# Fitting a minibinder to a Capnocytophaga esterase

The surface this binder covers on an esterase from Capnocytophaga centres on a beta strand, with a helix and stretches of loop beside it. It mixes hydrophobic and aromatic side chains with charged ones.

Target sequence: MKVYIVHGLNSALDKHWFAYLVGELAKRGISCFCLPMPNPTEPKAEEWLEFLKKEIHMDDQTVLIGHSVGCVAVLTYLANTGAKALGTILVSGFDEPLKRLPQLDPFITLYKAQPSIAPLENSYVFAALDDQSVPYQMIDDLARHLDSVLIRYPHGGHFKEEDGYTTFPALLHKVEDIFRK

Starting minibinder, 71 residues: GLRRELDLNNAEVALMPELFARVLKEMDPDLPAEFDSDFRPDGAHVIITVEEFPEDQLRKLSAIIDEVFGR

Predicted starting complex, target first:
């Protein structure tokens, strides 16, 4: 049983809820890796895809988690490789160009250049209605496009430490639920 | 706590933004509400849950849900 976390722009493995999830899953005997994505302040879509292909060792007991642009990086990986995860959890994700951050458009372009993604098993999308980085309507659209269960909160911002997300029990419980199946 | 299960058709799903706007405007910002949606071509199955919270706030949320969806 293993979990990979793909962080977003300007992020690192010790940000937000990532270390919390790594630590809590370790207590449960589940390996969790927050991947140190290359050039996190100037991310390049193809470099991230190749990094994921190198670092992810997929099997039928692997869960993938994305945050923000990390979500579309996960989806690009799954579409490119045809790999099947046990579960996929996407936090504040988007699959269309984000007007606030046009430098991320190459991630959307690369994703849309892939074959259509296979149906996702045990797939969930987290959204907060007050997200100031990604309008919640875009996160909702992602969930609809993937036929994922959409989990929404009135408040939560972009699920960052600045938004109070240094822990994330609901996400941990969802990971546990996926492995319990 | 509170648990509401709703089988919504597509017209009712289109009212979810109104529900969210009312919750953001009228409810305690600490309300620990979760809105789960499982979409289908003809609508969605929606589960709304709140853990421990003051009963008057739970009743207020339930009333807002009823008003938005005409229950």
């Amino acid at each position: 049983m293993k979990v990979y976390i793909v962080h977003g722009l300007n992020s690192a493995l010790d940000k937000h809820w990532f270390a919390y999830l790594v630590g809590e899953l370790a207590k449960r005997g589940i390996s969790c890796f927050c991947l140190p994505m290359p050039n996190p302040t100037e991310p390049k879509a193809e470099e991230w895809l190749e990094f994921l292909k190198k670092e992810i060792h997929m099997d039928d007991q692997t869960v993938l988690i994305g945050h923000s642009v990390g979500c579309v990086a996960v989806l690009t990986y799954l579409a490119n490789t045809g790999a099947k995860a046990l579960g996929t959890i996407l936090v504040s994700g988007f699959d269309e160009p984000l007007k606030r951050l046009p430098q991320l458009d190459p991630f959307i372009t690369l994703y849309k250049a892939q074959p259509s993604i296979a149906p996702l098993e045990n797939s969930y999308v987290f959204a907060a209605l007050d997200d100031q980085s990604v309008p919640y309507q875009m996160i909702d659209d992602l969930a609809r496009h993937l036929d994922s269960v959409l989990i929404r909160y009135p408040h939560g911002g972009h699920f960052k430490e600045e938004d109070g997300y240094t822990t994330f029990p609901a996400l941990l419980h969802k990971v546990e639920d996926i492995f319990r199946k | 706590g509170l648990r509401r299960e709703l089988d919504l058709n597509n017209a009712e799903v289109a009212l979810m933004p109104e529900l969210f706007a009312r919750v953001l405007k009228e409810m305690d910002p600490d309300l620990p509400a979760e809105f789960d949606s499982d979409f289908r071509p003809d609508g969605a199955h929606v589960i709304i849950t709140v853990e421990e919270f003051p009963e008057d706030q739970l009743r207020k949320l339930s009333a807002i849900i009823d008003e938005v969806f005409g229950r």

The target's strand runs from Val149 to Tyr153, with Asp147 and Ser148 leading in and Pro154 and His155 leading out. Its helix supplies Tyr136, Asp140 and Arg144, and another loop adds Leu129. The binder pairs its second strand with the target's, while its first helix and a loop cover neighbouring ground.

All structures and outcomes here are model predictions, and experiments might show something different. Each variant adds one mutation to the running best and is compared with it.

## Aspartate in place of Phe35

With aspartate in place of the binder's Phe35, predicted affinity drops sharply. Phenylalanine lies against the target's Arg152 and Pro154 and shares a backbone hydrogen bond with Arg152. With aspartate, the binder cannot be placed reliably, perhaps because a small charged group is costly to bury where the ring sat. Phe35 stays.

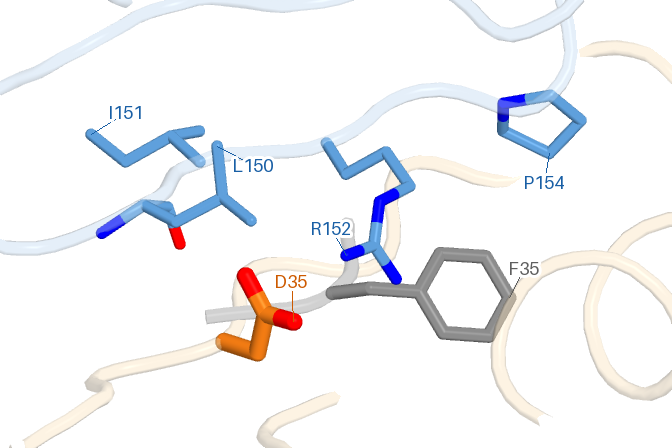
Aspartate (orange) in place of Phe35 (gray), with the target's Leu150, Ile151, Arg152 and Pro154 in blue. Throughout, dashed lines are the polar contacts of just the one model drawn; the text goes by what most predictions agree on, which may be fewer bonds.

## Lysine in place of Asp38

The variant with lysine in place of Asp38 shows far better predicted binding. Aspartate has no consistent partner on the target. Lysine forms a salt bridge with the target's Asp147, hydrogen-bonds to its backbone, and rests against both it and Val149. A long, positive side chain probably suits this acidic spot better than a short, negative one. Lys38 is carried forward.

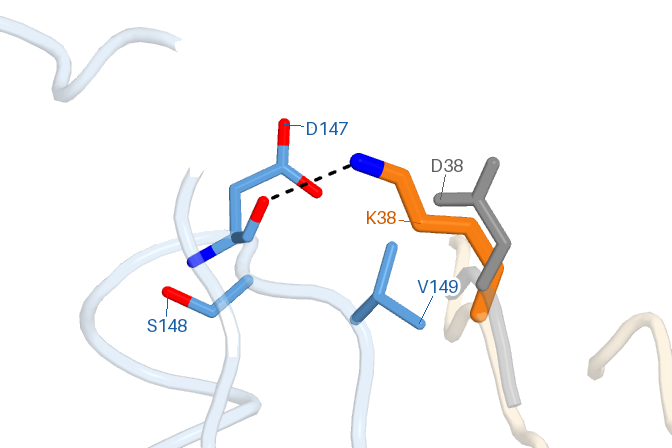
Lysine in place of Asp38, with the target's Asp147, Ser148 and Val149.

## Valine in place of Phe20

My read on valine in place of Phe20 is a predicted loss in affinity. From the binder's first helix, phenylalanine meets the target's Leu129, Tyr136 and Arg152; valine trades Tyr136 for Pro154. The binder's Pro17 picks up Tyr136, but its Leu24 loses Leu129. Valine seems too small to cover the ring's footprint, and it is dropped.

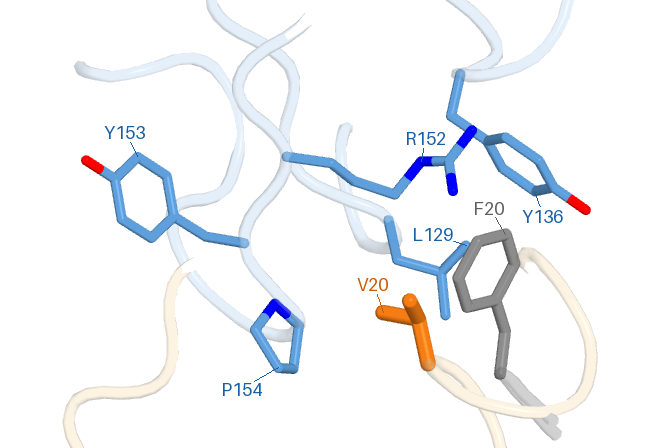
Valine in place of Phe20, with the target's Leu129, Tyr136, Arg152 and Pro154.

## Phenylalanine in place of Leu24

If phenylalanine goes in place of Leu24, binding is expected to fall steeply. This helix leucine nestles against the target's Leu129 and Pro154, whereas the variant yields no dependable bound structure. Both side chains are hydrophobic, so the ring's size or shape is the likely problem. Leu24 stays.

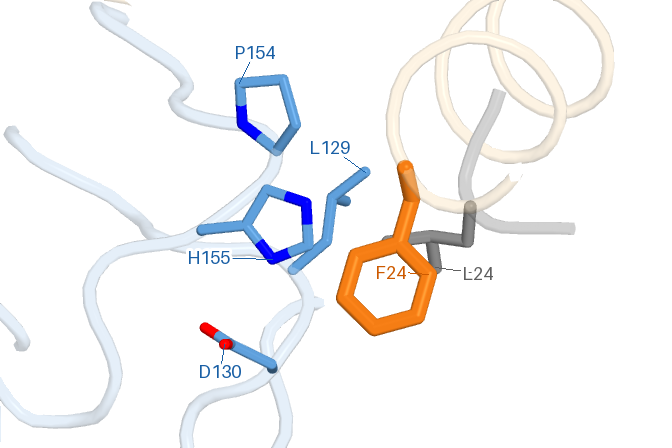
Phenylalanine in place of Leu24, with the target's Leu129, Asp130, Pro154 and His155.

## Glutamine in place of Met16

The variant with glutamine in place of Met16 is modelled as a far worse binder than the running best. Methionine, in the first helix, only grazes the target's Arg152, yet with glutamine the binder's placement becomes uncertain. So faint a contact does not explain the loss; methionine may instead support the binder's own fold. It is retained.

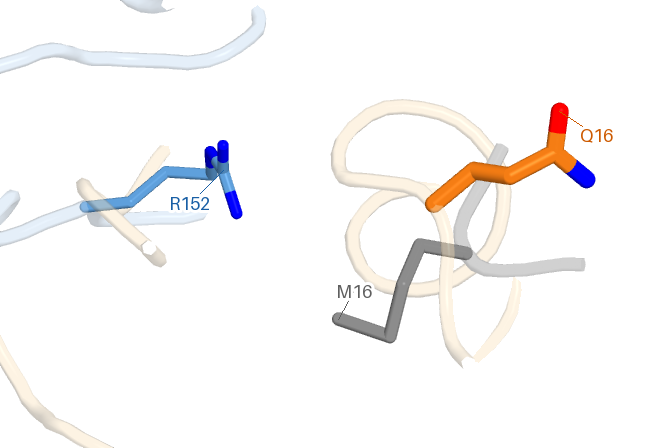
Glutamine in place of Met16, laid onto the earlier design's pose, with the target's Arg152.

## Isoleucine in place of Ala33

With isoleucine in place of Ala33, computed affinity goes up. From the loop just before the binder's second strand, both residues touch the target's Pro154. Isoleucine's larger hydrocarbon side chain plausibly covers the proline ring more fully. Ile33 joins Lys38 in the running best.

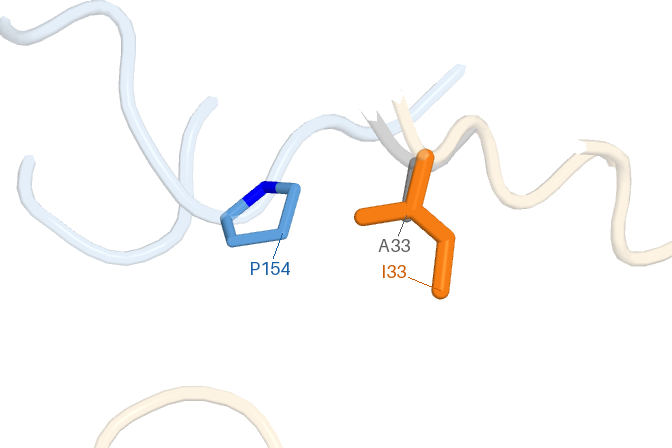
Isoleucine in place of Ala33, with the target's Pro154.

## Tyrosine in place of Phe20

The variant with tyrosine in place of Phe20 shows better predicted binding. Either ring contacts the target's Leu129, Tyr136 and Arg152, so the partners alone do not explain the gain. Tyrosine keeps the aromatic bulk that valine lacks, and its hydroxyl may suit this partly polar patch. Tyr20 is carried forward.

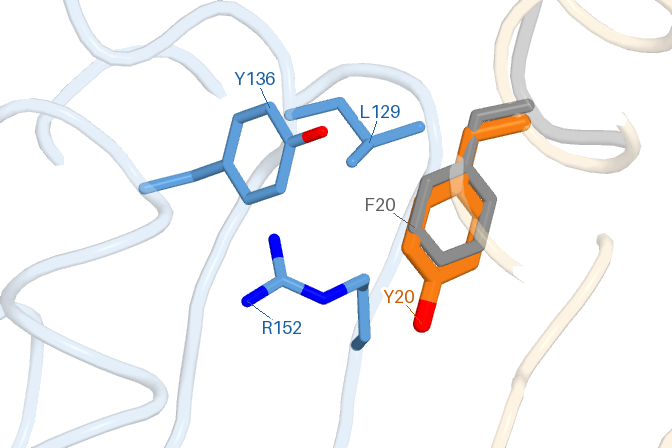
Tyrosine in place of Phe20, with the target's Leu129, Tyr136 and Arg152.

## Glutamine in place of Phe39

For glutamine in place of Phe39, I read the prediction as a large loss in affinity. Phenylalanine reaches from the binder's strand to sit against the target's Arg144 and Leu150. Glutamine merely brushes Arg144 and Asp147, and the binder's Ser37 also stops resting on Leu150. A flexible amide apparently cannot replace the ring's broad nonpolar face, so Phe39 stays.

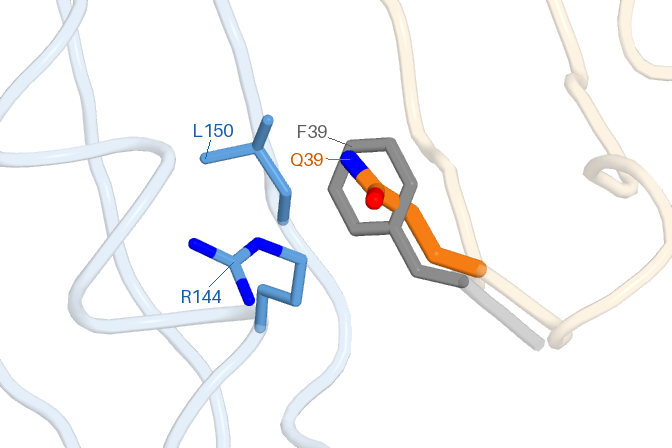
Glutamine in place of Phe39, with the target's Arg144 and Leu150.

## Phenylalanine in place of Glu34

If the binder takes phenylalanine in place of Glu34, binding is expected to go down. This strand glutamate lies along the target's Ile151 and Tyr153 and hydrogen-bonds to the latter. Phenylalanine still touches Tyr153 but gives up the bond and Ile151, while the binder's Phe35 loses the target's Pro154. Extra hydrophobic surface seemingly cannot repay those losses. Glu34 remains.

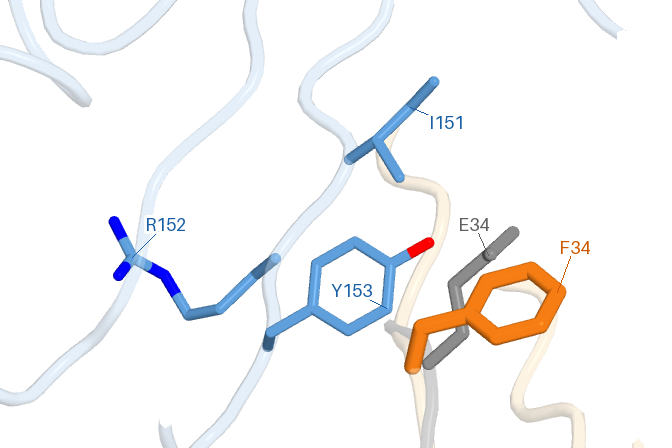
Phenylalanine in place of Glu34, with the target's Ile151, Arg152 and Tyr153.

## Serine in place of Phe39

Serine in place of Phe39 gives a far worse predicted binder than the running best. Serine loses the target's Leu150 and only skims Arg144 and Asp147. Other contacts go too: the binder's Tyr20 leaves the target's Tyr136, its Ser37 no longer rests on Leu150, and its Lys38 loses the Asp147 salt bridge. Together with the glutamine result, this suggests that the ring steadies the wider interface. Phe39 is kept.

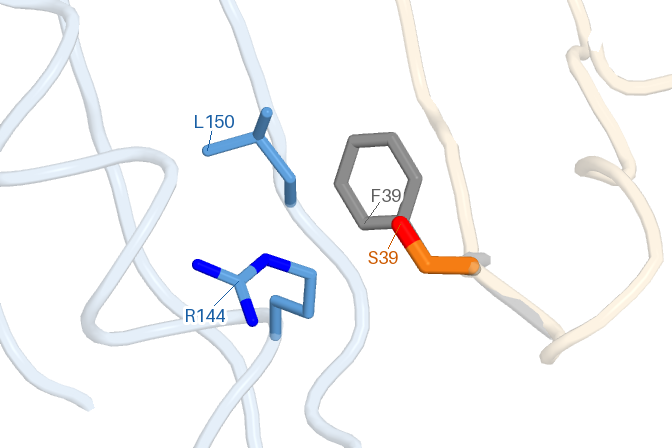
Serine in place of Phe39, with the target's Arg144 and Leu150.

## Leucine in place of Phe35

With leucine in place of Phe35, modelled affinity goes down. The binder shifts, and this position leaves the target's Arg152 and Pro154 to touch Leu150 and pair with its backbone. The binder's Leu24 and Ile33 lose Pro154, and its Glu34 loses the hydrogen bond to Tyr153.

New contacts do not appear to compensate: the binder's Leu24 and Pro29 backbone engage the target's His155, and its Leu31 meets Pro154. Since both aspartate and leucine fall short, the ring's shape probably helps keep the strands aligned. Phe35 stays.

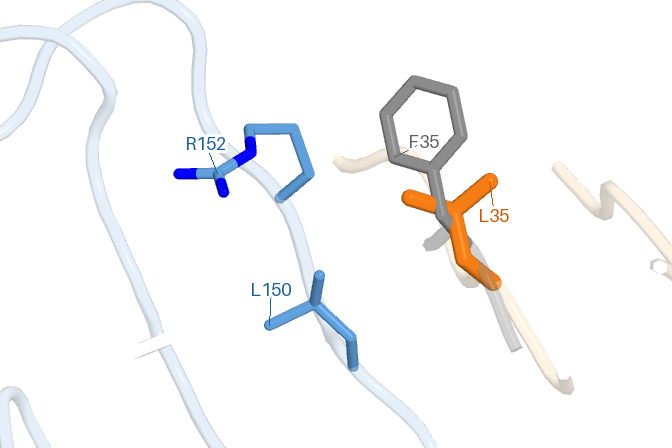
Leucine in place of Phe35, with the old binder laid onto the new pose and the target's Leu150 and Arg152 drawn.

## Aspartate in place of Pro29

My read on aspartate in place of Pro29 is probably no real difference in predicted affinity. In this comparison, either loop residue makes only glancing contact with the target's His155, so there seems little to gain or lose. The running best keeps proline.

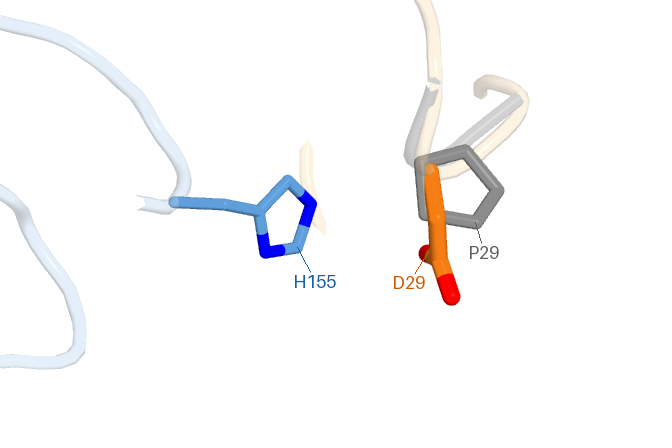
Aspartate in place of Pro29, with the target's His155.

## Isoleucine in place of Ser37

If isoleucine goes in place of Ser37, binding is predicted to rise. Both residues touch the target's Leu150 and share a backbone hydrogen bond with it. Isoleucine branches close to the backbone, a shape that favors strands, and it may also offer Leu150 a better nonpolar partner. Ile37 is carried forward.

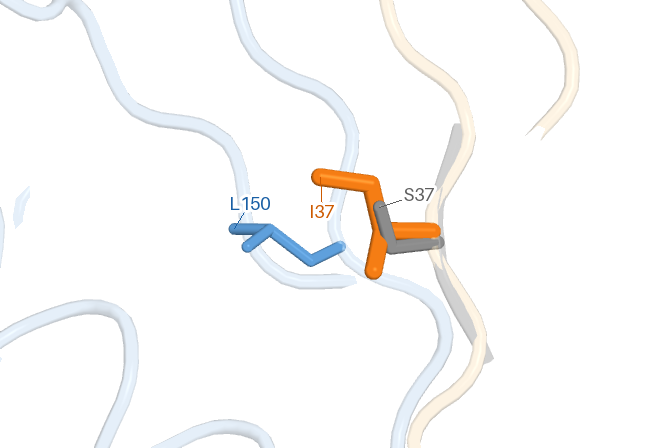
Isoleucine in place of Ser37, with the target's Leu150.

## Phenylalanine in place of Ile37

The variant with phenylalanine in place of Ile37 is computed to bind worse than the running best. Both interactions with the target's Leu150 survive, but the binder's Leu24, Pro29 and Lys38 stop resting against the target's Leu129, His155 and Asp147, respectively. The ring may be bulky enough to nudge the binder out of its close fit. Ile37 stays.

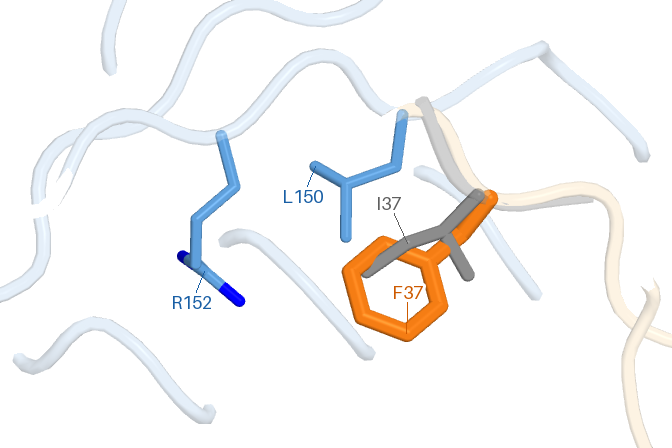
Phenylalanine in place of Ile37, with the target's Leu150 and Arg152.

## Arginine in place of Lys38

With arginine in place of Lys38, predicted affinity holds about steady. Lysine lies along the target's Asp147, Ser148 and Val149 and makes the salt bridge; arginine keeps only Val149. The contacts do not explain the tie, though carrying positive rather than negative charge near Asp147 may matter more than one particular bridge. Lys38 is retained.

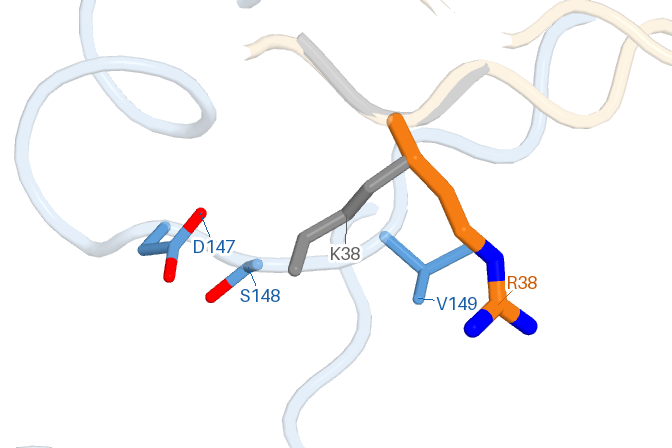
Arginine in place of Lys38, with the target's Asp147, Ser148 and Val149.

## What this target wants from a binder

The overall best design combines Tyr20, Ile33, Ile37 and Lys38. It is predicted to bind far better than the start, and its interface is modelled with confidence.

Final sequence: GLRRELDLNNAEVALMPELYARVLKEMDPDLPIEFDIKFRPDGAHVIITVEEFPEDQLRKLSAIIDEVFGR

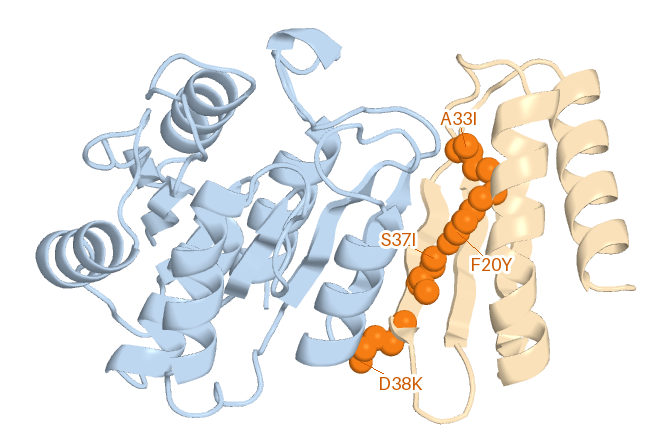
The whole final complex, with the target pale blue, the binder pale orange and side chains that differ from the start as orange spheres.

The predictions favor a binder strand that pairs with the target's backbone at Leu150 and Arg152, anchored by phenylalanines at binder positions 35 and 39. Along that strand, they favor a hydrogen-bonding glutamate at 34, a medium-sized branched hydrophobe at 37, and a positive side chain at 38 near the target's Asp147.

Elsewhere in the binder, they favor an aromatic at 20, preferably tyrosine, methionine at 16, and leucine at 24 with isoleucine at 33 around the target's Pro154. Position 29 accepts proline or aspartate. They argue against giving up the rings at 20, 35 or 39, putting glutamine at 16 or aspartate at 38, and introducing phenylalanine at 24, 34 or 37.